User: An isoleucine follows two prolines in a loop of my target, an N-acetyltransferase domain-containing protein. How does an 85-residue minibinder meet it?

Target: MITNLHWTIPPILQGIHVTLEPLQREHGQELLAAASDGELWNLWYTTVPGPETVRGYIAKAMQDREAGTAMPFLVRNAAGDPVGSTRFFRMDPLIPSLELGYTWYSQRVQRTALNTEAKRLLLGHAFDAMGCSVVELRTHVFNQRSRRAIERLGANFDGVLRRQMRMADGHLRDTAVYSILDNEWPTIRRHLDFKLEHGVAP

Starting binder: GRLEREFEELERMRRHADRVLKLFTKNFAAVLDDFFARAGGGAFATDELIQILEEYGAEFAAAAREYRRLRRLRRRLEREAAEAS

In silico complex, binder last:
């Protein structure tokens, strides 16, 4: 039986603008440095770690990686500076499927080629190496910036799950759900490669 | 001044590339160790080893391209510094 190690060994994904490396227990200060650019933890619709929550954030991420249900990443720019985080999670090798989320970037790198390249590398790994039939993307229904970014990828809007989760401040979130199928990925890949090759503004 | 800051940035990029190369190497060693600990004979074992070698070979080729890019950038900065003196 052939074992697909891409489901058990987290990758390092390197591009010209971005490196995605496995998040480690020791990355707490680096996550805080990245999040402090814009004090992202103050956004009411986000789960970005802050000074009081980063320890628990990492502990949960490491627990989920050990359980085989997630692959959390630290995002670095070309110089190696920490600039955010993202994650494969809800990983199911039997479908096979995963969700791409927990995605946040330092304010200074938002809407740059770094974002585009990160998506290109992550989706490429999920579809081309891990063999996913589907990748999901979810966001708060009111997070219009995230929804537009997901839609620009060409992801299909699947619907809204009402009262899907309770946020840290206690409100109940409605969640917009999107998906990309394996047969759609080649066209999306071409779209992303074009944007990176021609410096298309996000 | 500006050229000094660009040399410092380039050195940070080189150290980052070194870090990434070390991570790839560690992952490759772990994948091979796991494969050999459980590998038997037969066509499936051979196919898996070929896939591992091809995937990590592509990663090391990409690392070499990054170091060539950094080398080109350094040569350009060295020319600019010589012209400024």
């Amino acid at each position: 039986m052939i074992t697909n190690l891409h489901w058990t060994i987290p990758p390092i994904l390197q591009g010209i603008h971005v490196t995605l490396e496995p998040l480690q227990r020791e990355h707490g200060q680096e996550l805080l440095a990245a999040a402090s650019d814009g004090e992202l933890w103050n956004l009411w619709y986000t789960t970005v770690p802050g000074p009081e929550t980063v320890r628990g954030y990492i502990a949960k991420a490491m627990q989920d990686r050990e359980a085989g249900t997630a692959m959390p990443f630290l995002v670095r720019n070309a110089a190696g500076d920490p600039v955010g985080s993202t994650r494969f999670f809800r990983m199911d090798p039997l479908i096979p499927s995963l969700e791409l989320g927990y995605t946040w970037y330092s304010q200074r790198v938002q809407r740059t080629a770094l974002n585009t390249e990160a998506k290109r590398l992550l989706l490429g790994h999920a579809f081309d190496a891990m063999g996913c039939s589907v990748v999901e993307l979810r966001t708060h229904v009111f997070n219009q910036r995230s929804r537009r970014a997901i839609e620009r990828l060409g992801a299909n809007f699947d619907g809204v799950l009402r009262r899907q989760m309770r946020m840290a401040d206690g409100h109940l979130r409605d969640t917009a759900v999107y998906s990309i199928l394996d047969n759609e990925w080649p066209t999306i890949r071409r779209h992303l490669d074009f944007k990176l090759e021609h410096g298309v503004a996000p | 001044g500006r050229l000094e800051r660009e040399f410092e940035e380039l050195e940070r990029m080189r150290r980052h590339a070194d870090r990434v190369l070390k991570l790839f190497t560690k992952n490759f060693a772990a994948v091979l160790d796991d494969f050999f600990a459980r590998a038997g004979g037969g066509a499936f074992a051979t196919d898996e080893l070929i896939q591992i070698l091809e995937e990590y070979g592509a990663e090391f080729a990409a690392a070499a391209r990054e170091y060539r890019r950094l080398r080109r950038l350094r040569r350009r900065l060295e020319r600019e510094a010589a012209e400024a003196s």

Reply: That is target I12, which lies against L23, F24 and N27 on the binder's first helix. All structures and effects here are computed predictions, with no experiment behind them. Each trial is compared with the baseline, the best design so far.

User: What do F24Y and R38N do together?

Reply: Binder F24 rests on target I12, and R38 grazes target L5. The predicted effect is neutral, so the baseline stays. Y24 keeps the I12 contact with its similar ring, while N38 gives up a contact that was marginal anyway.

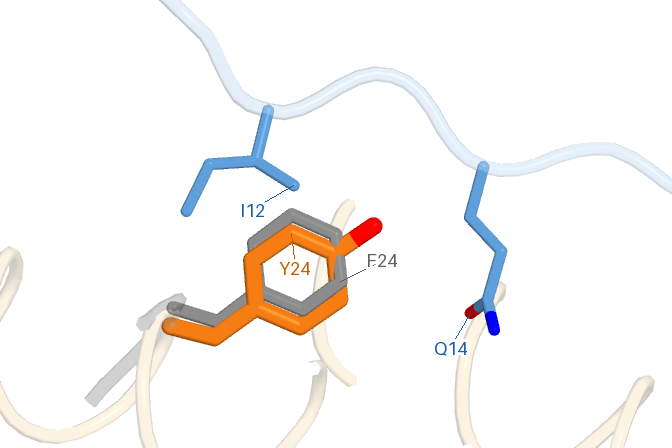
F24Y beside target I12 and Q14, with the old side chain gray, the new one orange and target residues blue. Only one of the repeated predictions is pictured each time, with dashes for its possible hydrogen bonds; the discussion ignores those that don't recur across predictions.

User: And N27F?

Reply: Binder N27 also lies against target I12. The edit is strongly disfavored by the calculation and is dropped. No reliable pose emerges, so crowding by the large ring is only a possible explanation.

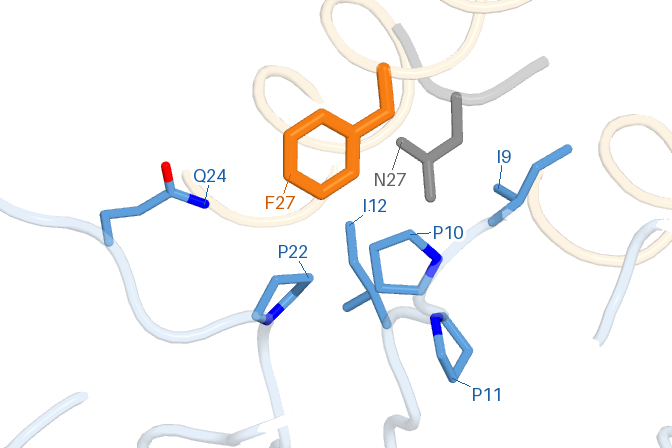
N27F with target I9, P10, P11 and I12.

User: What about R38D?

Reply: Binder R38 only brushes target L5. Predicted affinity falls steeply, and the baseline stands. The binder cannot be placed with confidence. Since asparagine is tolerated here alongside F24Y, the added negative charge may matter more than the missing arginine.

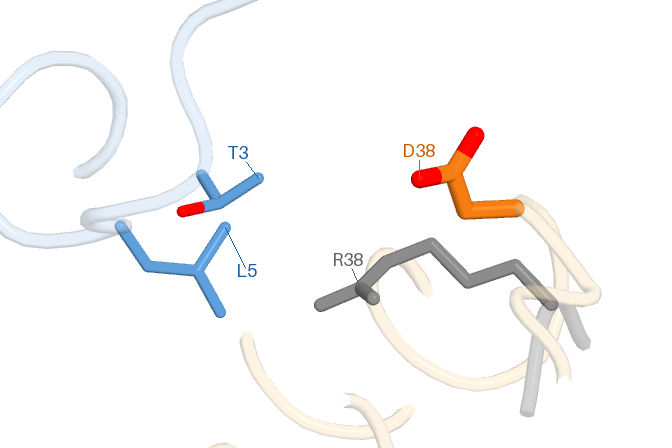
R38D near target T3 and L5.

User: How does E55I fare?

Reply: E55, on the binder's second helix, hydrogen-bonds to target H6. The edit is predicted to stabilize the complex greatly, and this becomes the baseline. I55 nestles against target L5, H6 and I9, a largely nonpolar patch that probably suits a branched hydrocarbon better than a carboxylate. Binder Q51 and E59 gain hydrogen bonds to the target backbone at L5 and I12 respectively, and E66 meets target Q14, while V31 leaves target I9.

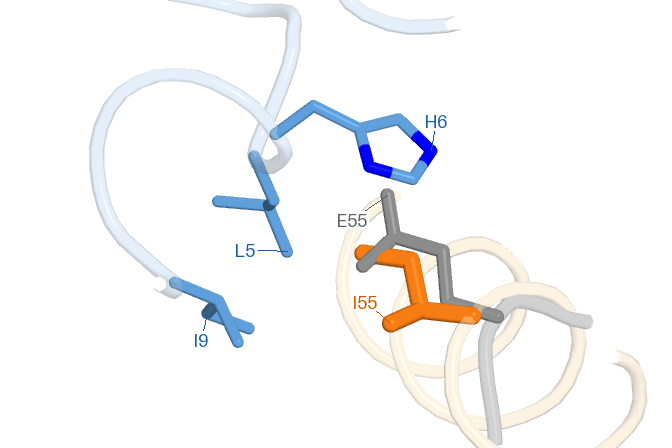
E55I with target L5, H6 and I9, the old binder laid onto the new pose.

User: What happens with R19L?

Reply: In this baseline, first-helix R19 forms a salt bridge with target E21 and lies against target R76, despite their like charges. The predicted effect is negative, so arginine stays. L19 makes no lasting contact, suggesting that losing those interactions outweighs any relief from repulsion.

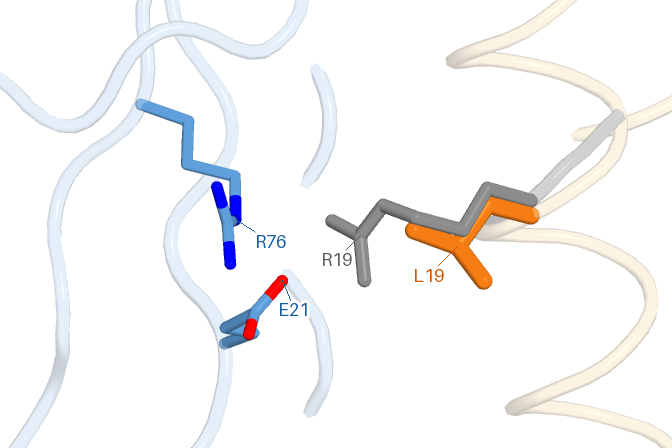
R19L beside target E21 and R76.

User: And F44E with E59Q?

Reply: On the second helix, F44 has no stable target contact, and E59 hydrogen-bonds to the backbone of target I12. Predicted affinity rises, and both edits enter the baseline. E44 remains free of the target, Q59 only skims target P11 and I12, and binder F24 loosens from I12. These contacts don't explain the gain, and neither edit can be credited alone.

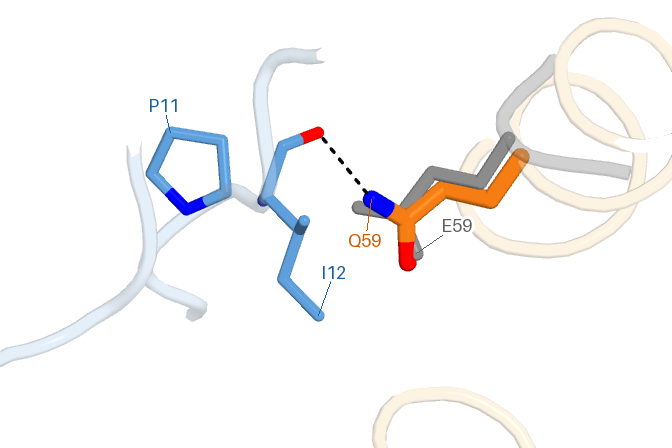
E59Q near target P11 and I12.

User: What does R19P do?

Reply: Binder R19 still pairs with target E21 and touches R76. Proline is predicted to destabilize the complex severely and is not kept. P19 holds neither contact, although binder F24 settles back onto target I12. Proline lacks the backbone NH that a helix uses for hydrogen bonding, which may explain why it fares worse than leucine.

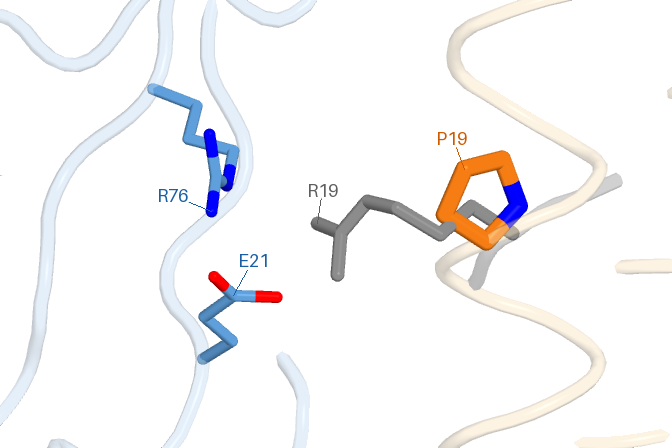
R19P with target E21 and R76.

User: How about E66D?

Reply: Second-helix E66 lightly touches target Q14 and G15. Predicted affinity holds level, leaving the baseline in place. The shorter D66 keeps the charge and grazes only Q14, so probably little is at stake.

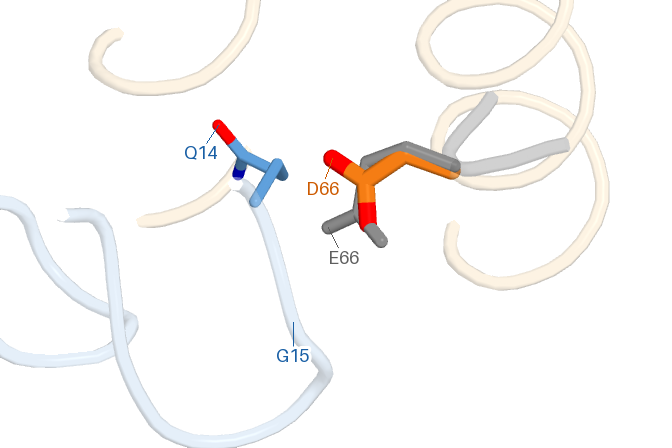
E66D beside target Q14 and G15.

User: And F24I?

Reply: Binder F24 now just grazes target I12. The edit is favored by the calculation and joins the baseline. I24 touches I12 just as lightly, so the contacts offer no clear reason. A smaller nonpolar side chain might simply fit more easily.

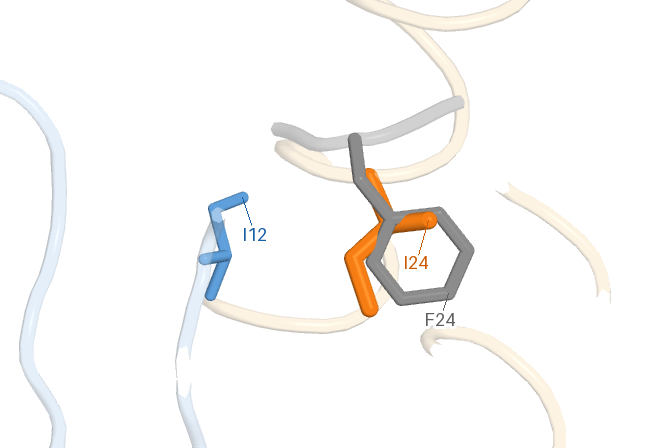
F24I next to target I12.

User: What comes of A17V with D33E?

Reply: Neither first-helix residue has a persistent target contact. The calculation shows no preference, and neither edit is kept. V17 brushes target Q14, and binder V20 and E66 settle against it, while E33 stays unengaged. Extra contact with that polar side chain seems to add little.

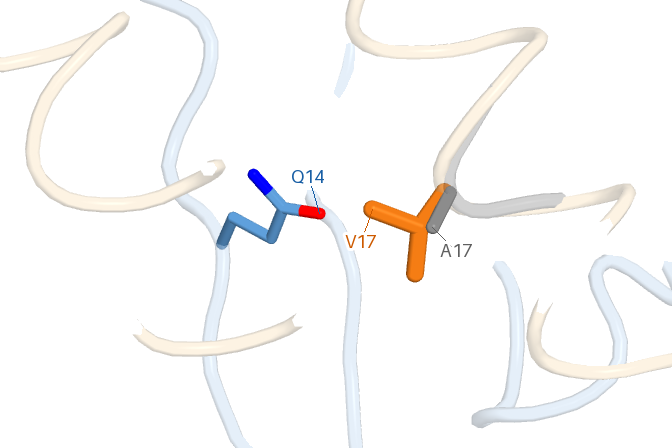
A17V near target Q14.

User: What about H16N with E66N?

Reply: First-helix H16 hydrogen-bonds to target T19 and lies against T19, R76, A79 and G80. Binder E66 skims target Q14 and G15. Predicted affinity is about the same, so the baseline holds. N16 keeps A79 and G80 and bonds instead to the backbone of target A78. Binder N66 meets Q14, and V20 gains Q14 and T19. The new contacts may offset the lost ones.

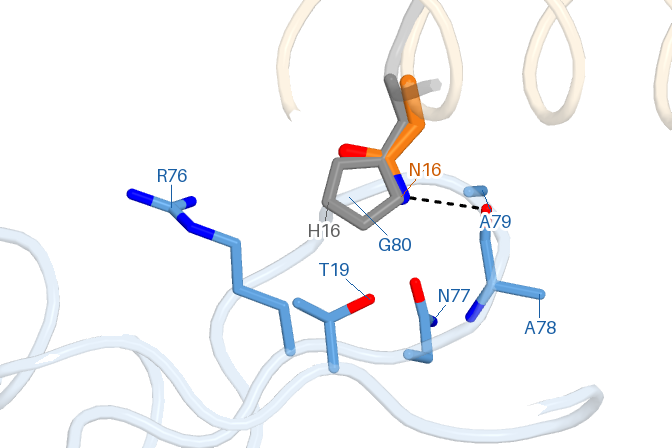
H16N among target T19, R76, A78, A79 and G80.

User: And M13F with R19A?

Reply: First-helix M13 rests on target A78, while R19 bridges to target E21 and touches R76. The predicted effect is neutral, and the pair is set aside. A19 loses its contacts, but F13 covers target A78 and A79, binder H16 reaches A78, and V20 meets target Q14. Given R19L, the added packing may compensate for the lost salt bridge, though neither edit is tested alone.

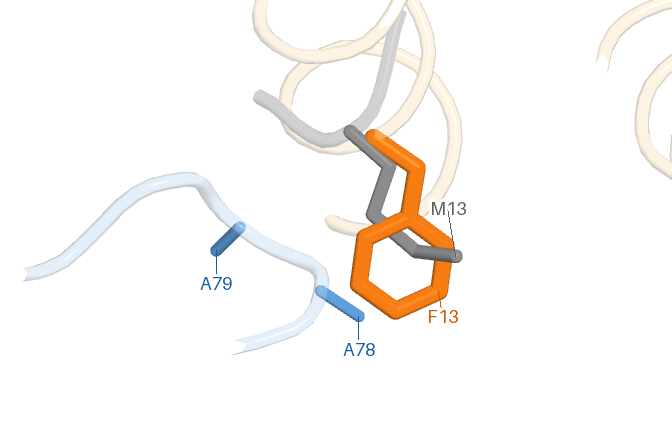
M13F beside target A78 and A79.

User: How does N27G do?

Reply: Binder N27 has only a glancing contact with target I12 in this baseline. Predicted affinity hardly moves, and asparagine stays. G27 has no lasting contact, and binder L23 also leaves I12. Taken with N27F, this suggests that the position tolerates losing bulk better than gaining it.

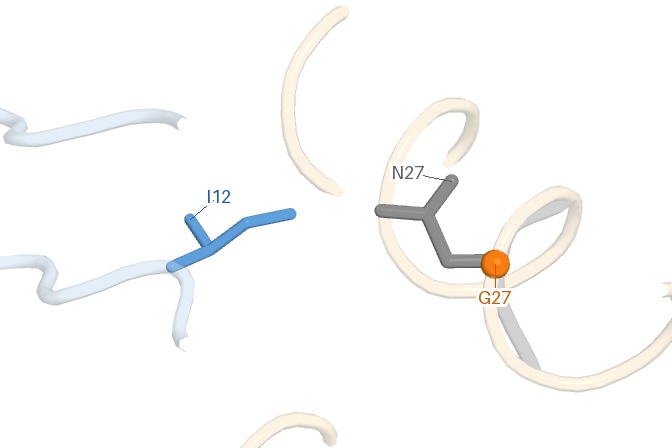
N27G near target I12.

User: What do I24W and I52F do?

Reply: Binder I24 grazes target I12, and second-helix I52 sits on target L5. The pair is heavily disfavored by the calculation, so both isoleucines stay. W24 presses on I12, F52 spreads over target L5, H6 and I9, and binder M13, V31 and E48 gain contacts. However, binder Q51 loses its packing on L5 and its hydrogen bonds to the backbone of target T3 and L5. The larger rings may displace it, but neither can be blamed alone.

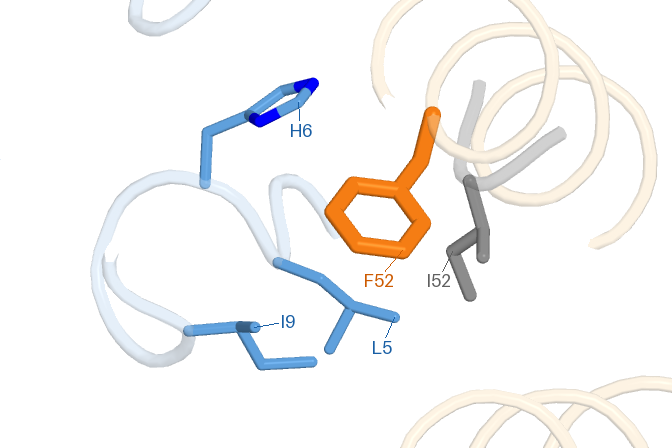
I52F with target L5, H6 and I9, the old binder laid onto the new pose.

User: And A17L with A62V?

Reply: Binder A17 has no regular partner, and second-helix A62 brushes target Q14. The complex is predicted to be about as stable as before, and the baseline remains. L17 grazes Q14, V62 and V20 lie against it, and binder R65 hydrogen-bonds to its backbone. Meanwhile M13 leaves target A78 and I52 leaves target L5, perhaps cancelling those gains.

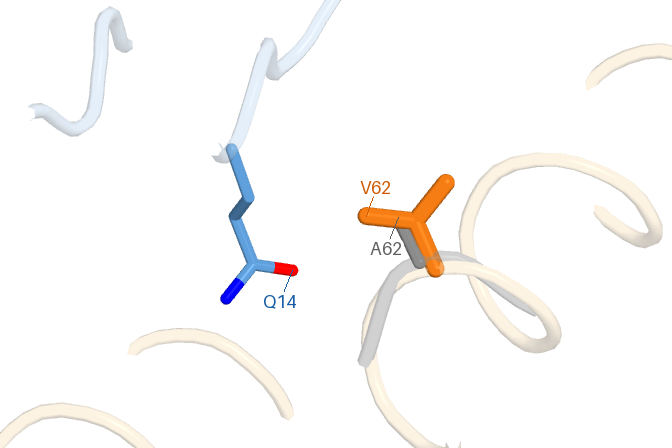
A62V beside target Q14.

User: What about A62V with E66Q?

Reply: Binder A62 and E66 both touch target Q14 lightly, and E66 also skims G15. The calculation favors neither design, so the baseline is unchanged. V62, Q66 and V20 all close in on Q14, again suggesting that packing there brings little.

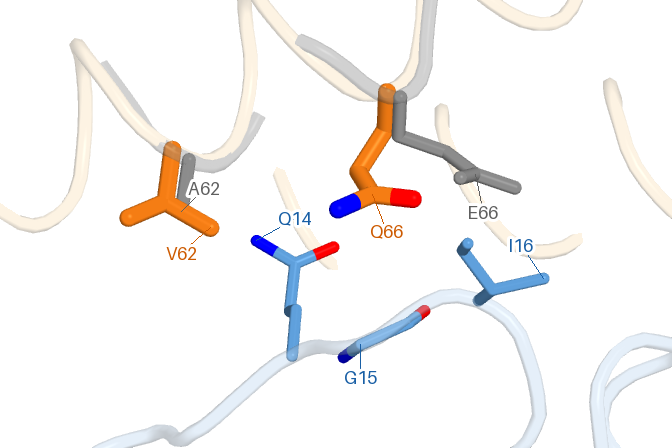
E66Q and A62V with target Q14, G15 and I16.

User: Which design ranks best overall?

Reply: The one carrying F24I, F44E, E55I and E59Q. Its predicted affinity is far above that of the start, and its interface is modelled with confidence.

Best design: GRLEREFEELERMRRHADRVLKLITKNFAAVLDDFFARAGGGAEATDELIQILEIYGAQFAAAAREYRRLRRLRRRLEREAAEAS

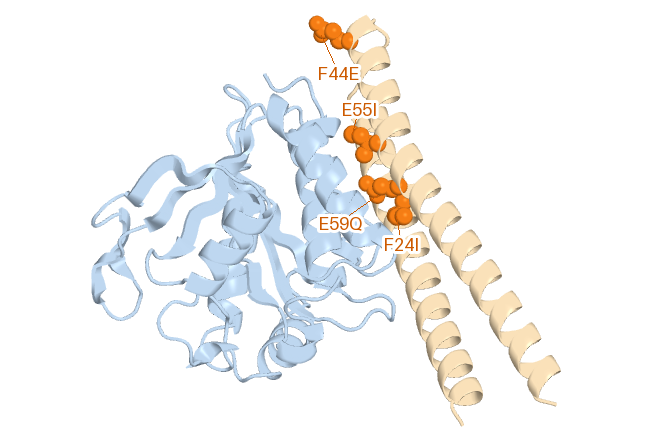
The whole final complex, with the target pale blue, the binder pale orange and side chains that differ from the start as orange spheres.

User: What does this target want from a binder?

Reply: Above all, the predictions favor a branched nonpolar side chain at binder position 55, against target L5, H6 and I9. Binder I52 and Y56 flank it on L5 and I9, Q51 supplies an amide for hydrogen bonds to the target backbone, and R69 reaches target I16 farther along the helix.

On the first helix, they favor arginine at 19, paired with target E21, and isoleucine over phenylalanine at 24. Binder L23 covers target I12 and E21, R12 and M13 lie on target A79 and A78, and H16 hydrogen-bonds to target T19, though asparagine is tolerated there alongside E66N. F44E and E59Q are supported only as a pair.

The predictions argue against proline or leucine at 19, phenylalanine at 27, aspartate at 38, and tryptophan at 24 combined with phenylalanine at 52. Added contacts around target Q14 bring no net predicted gain.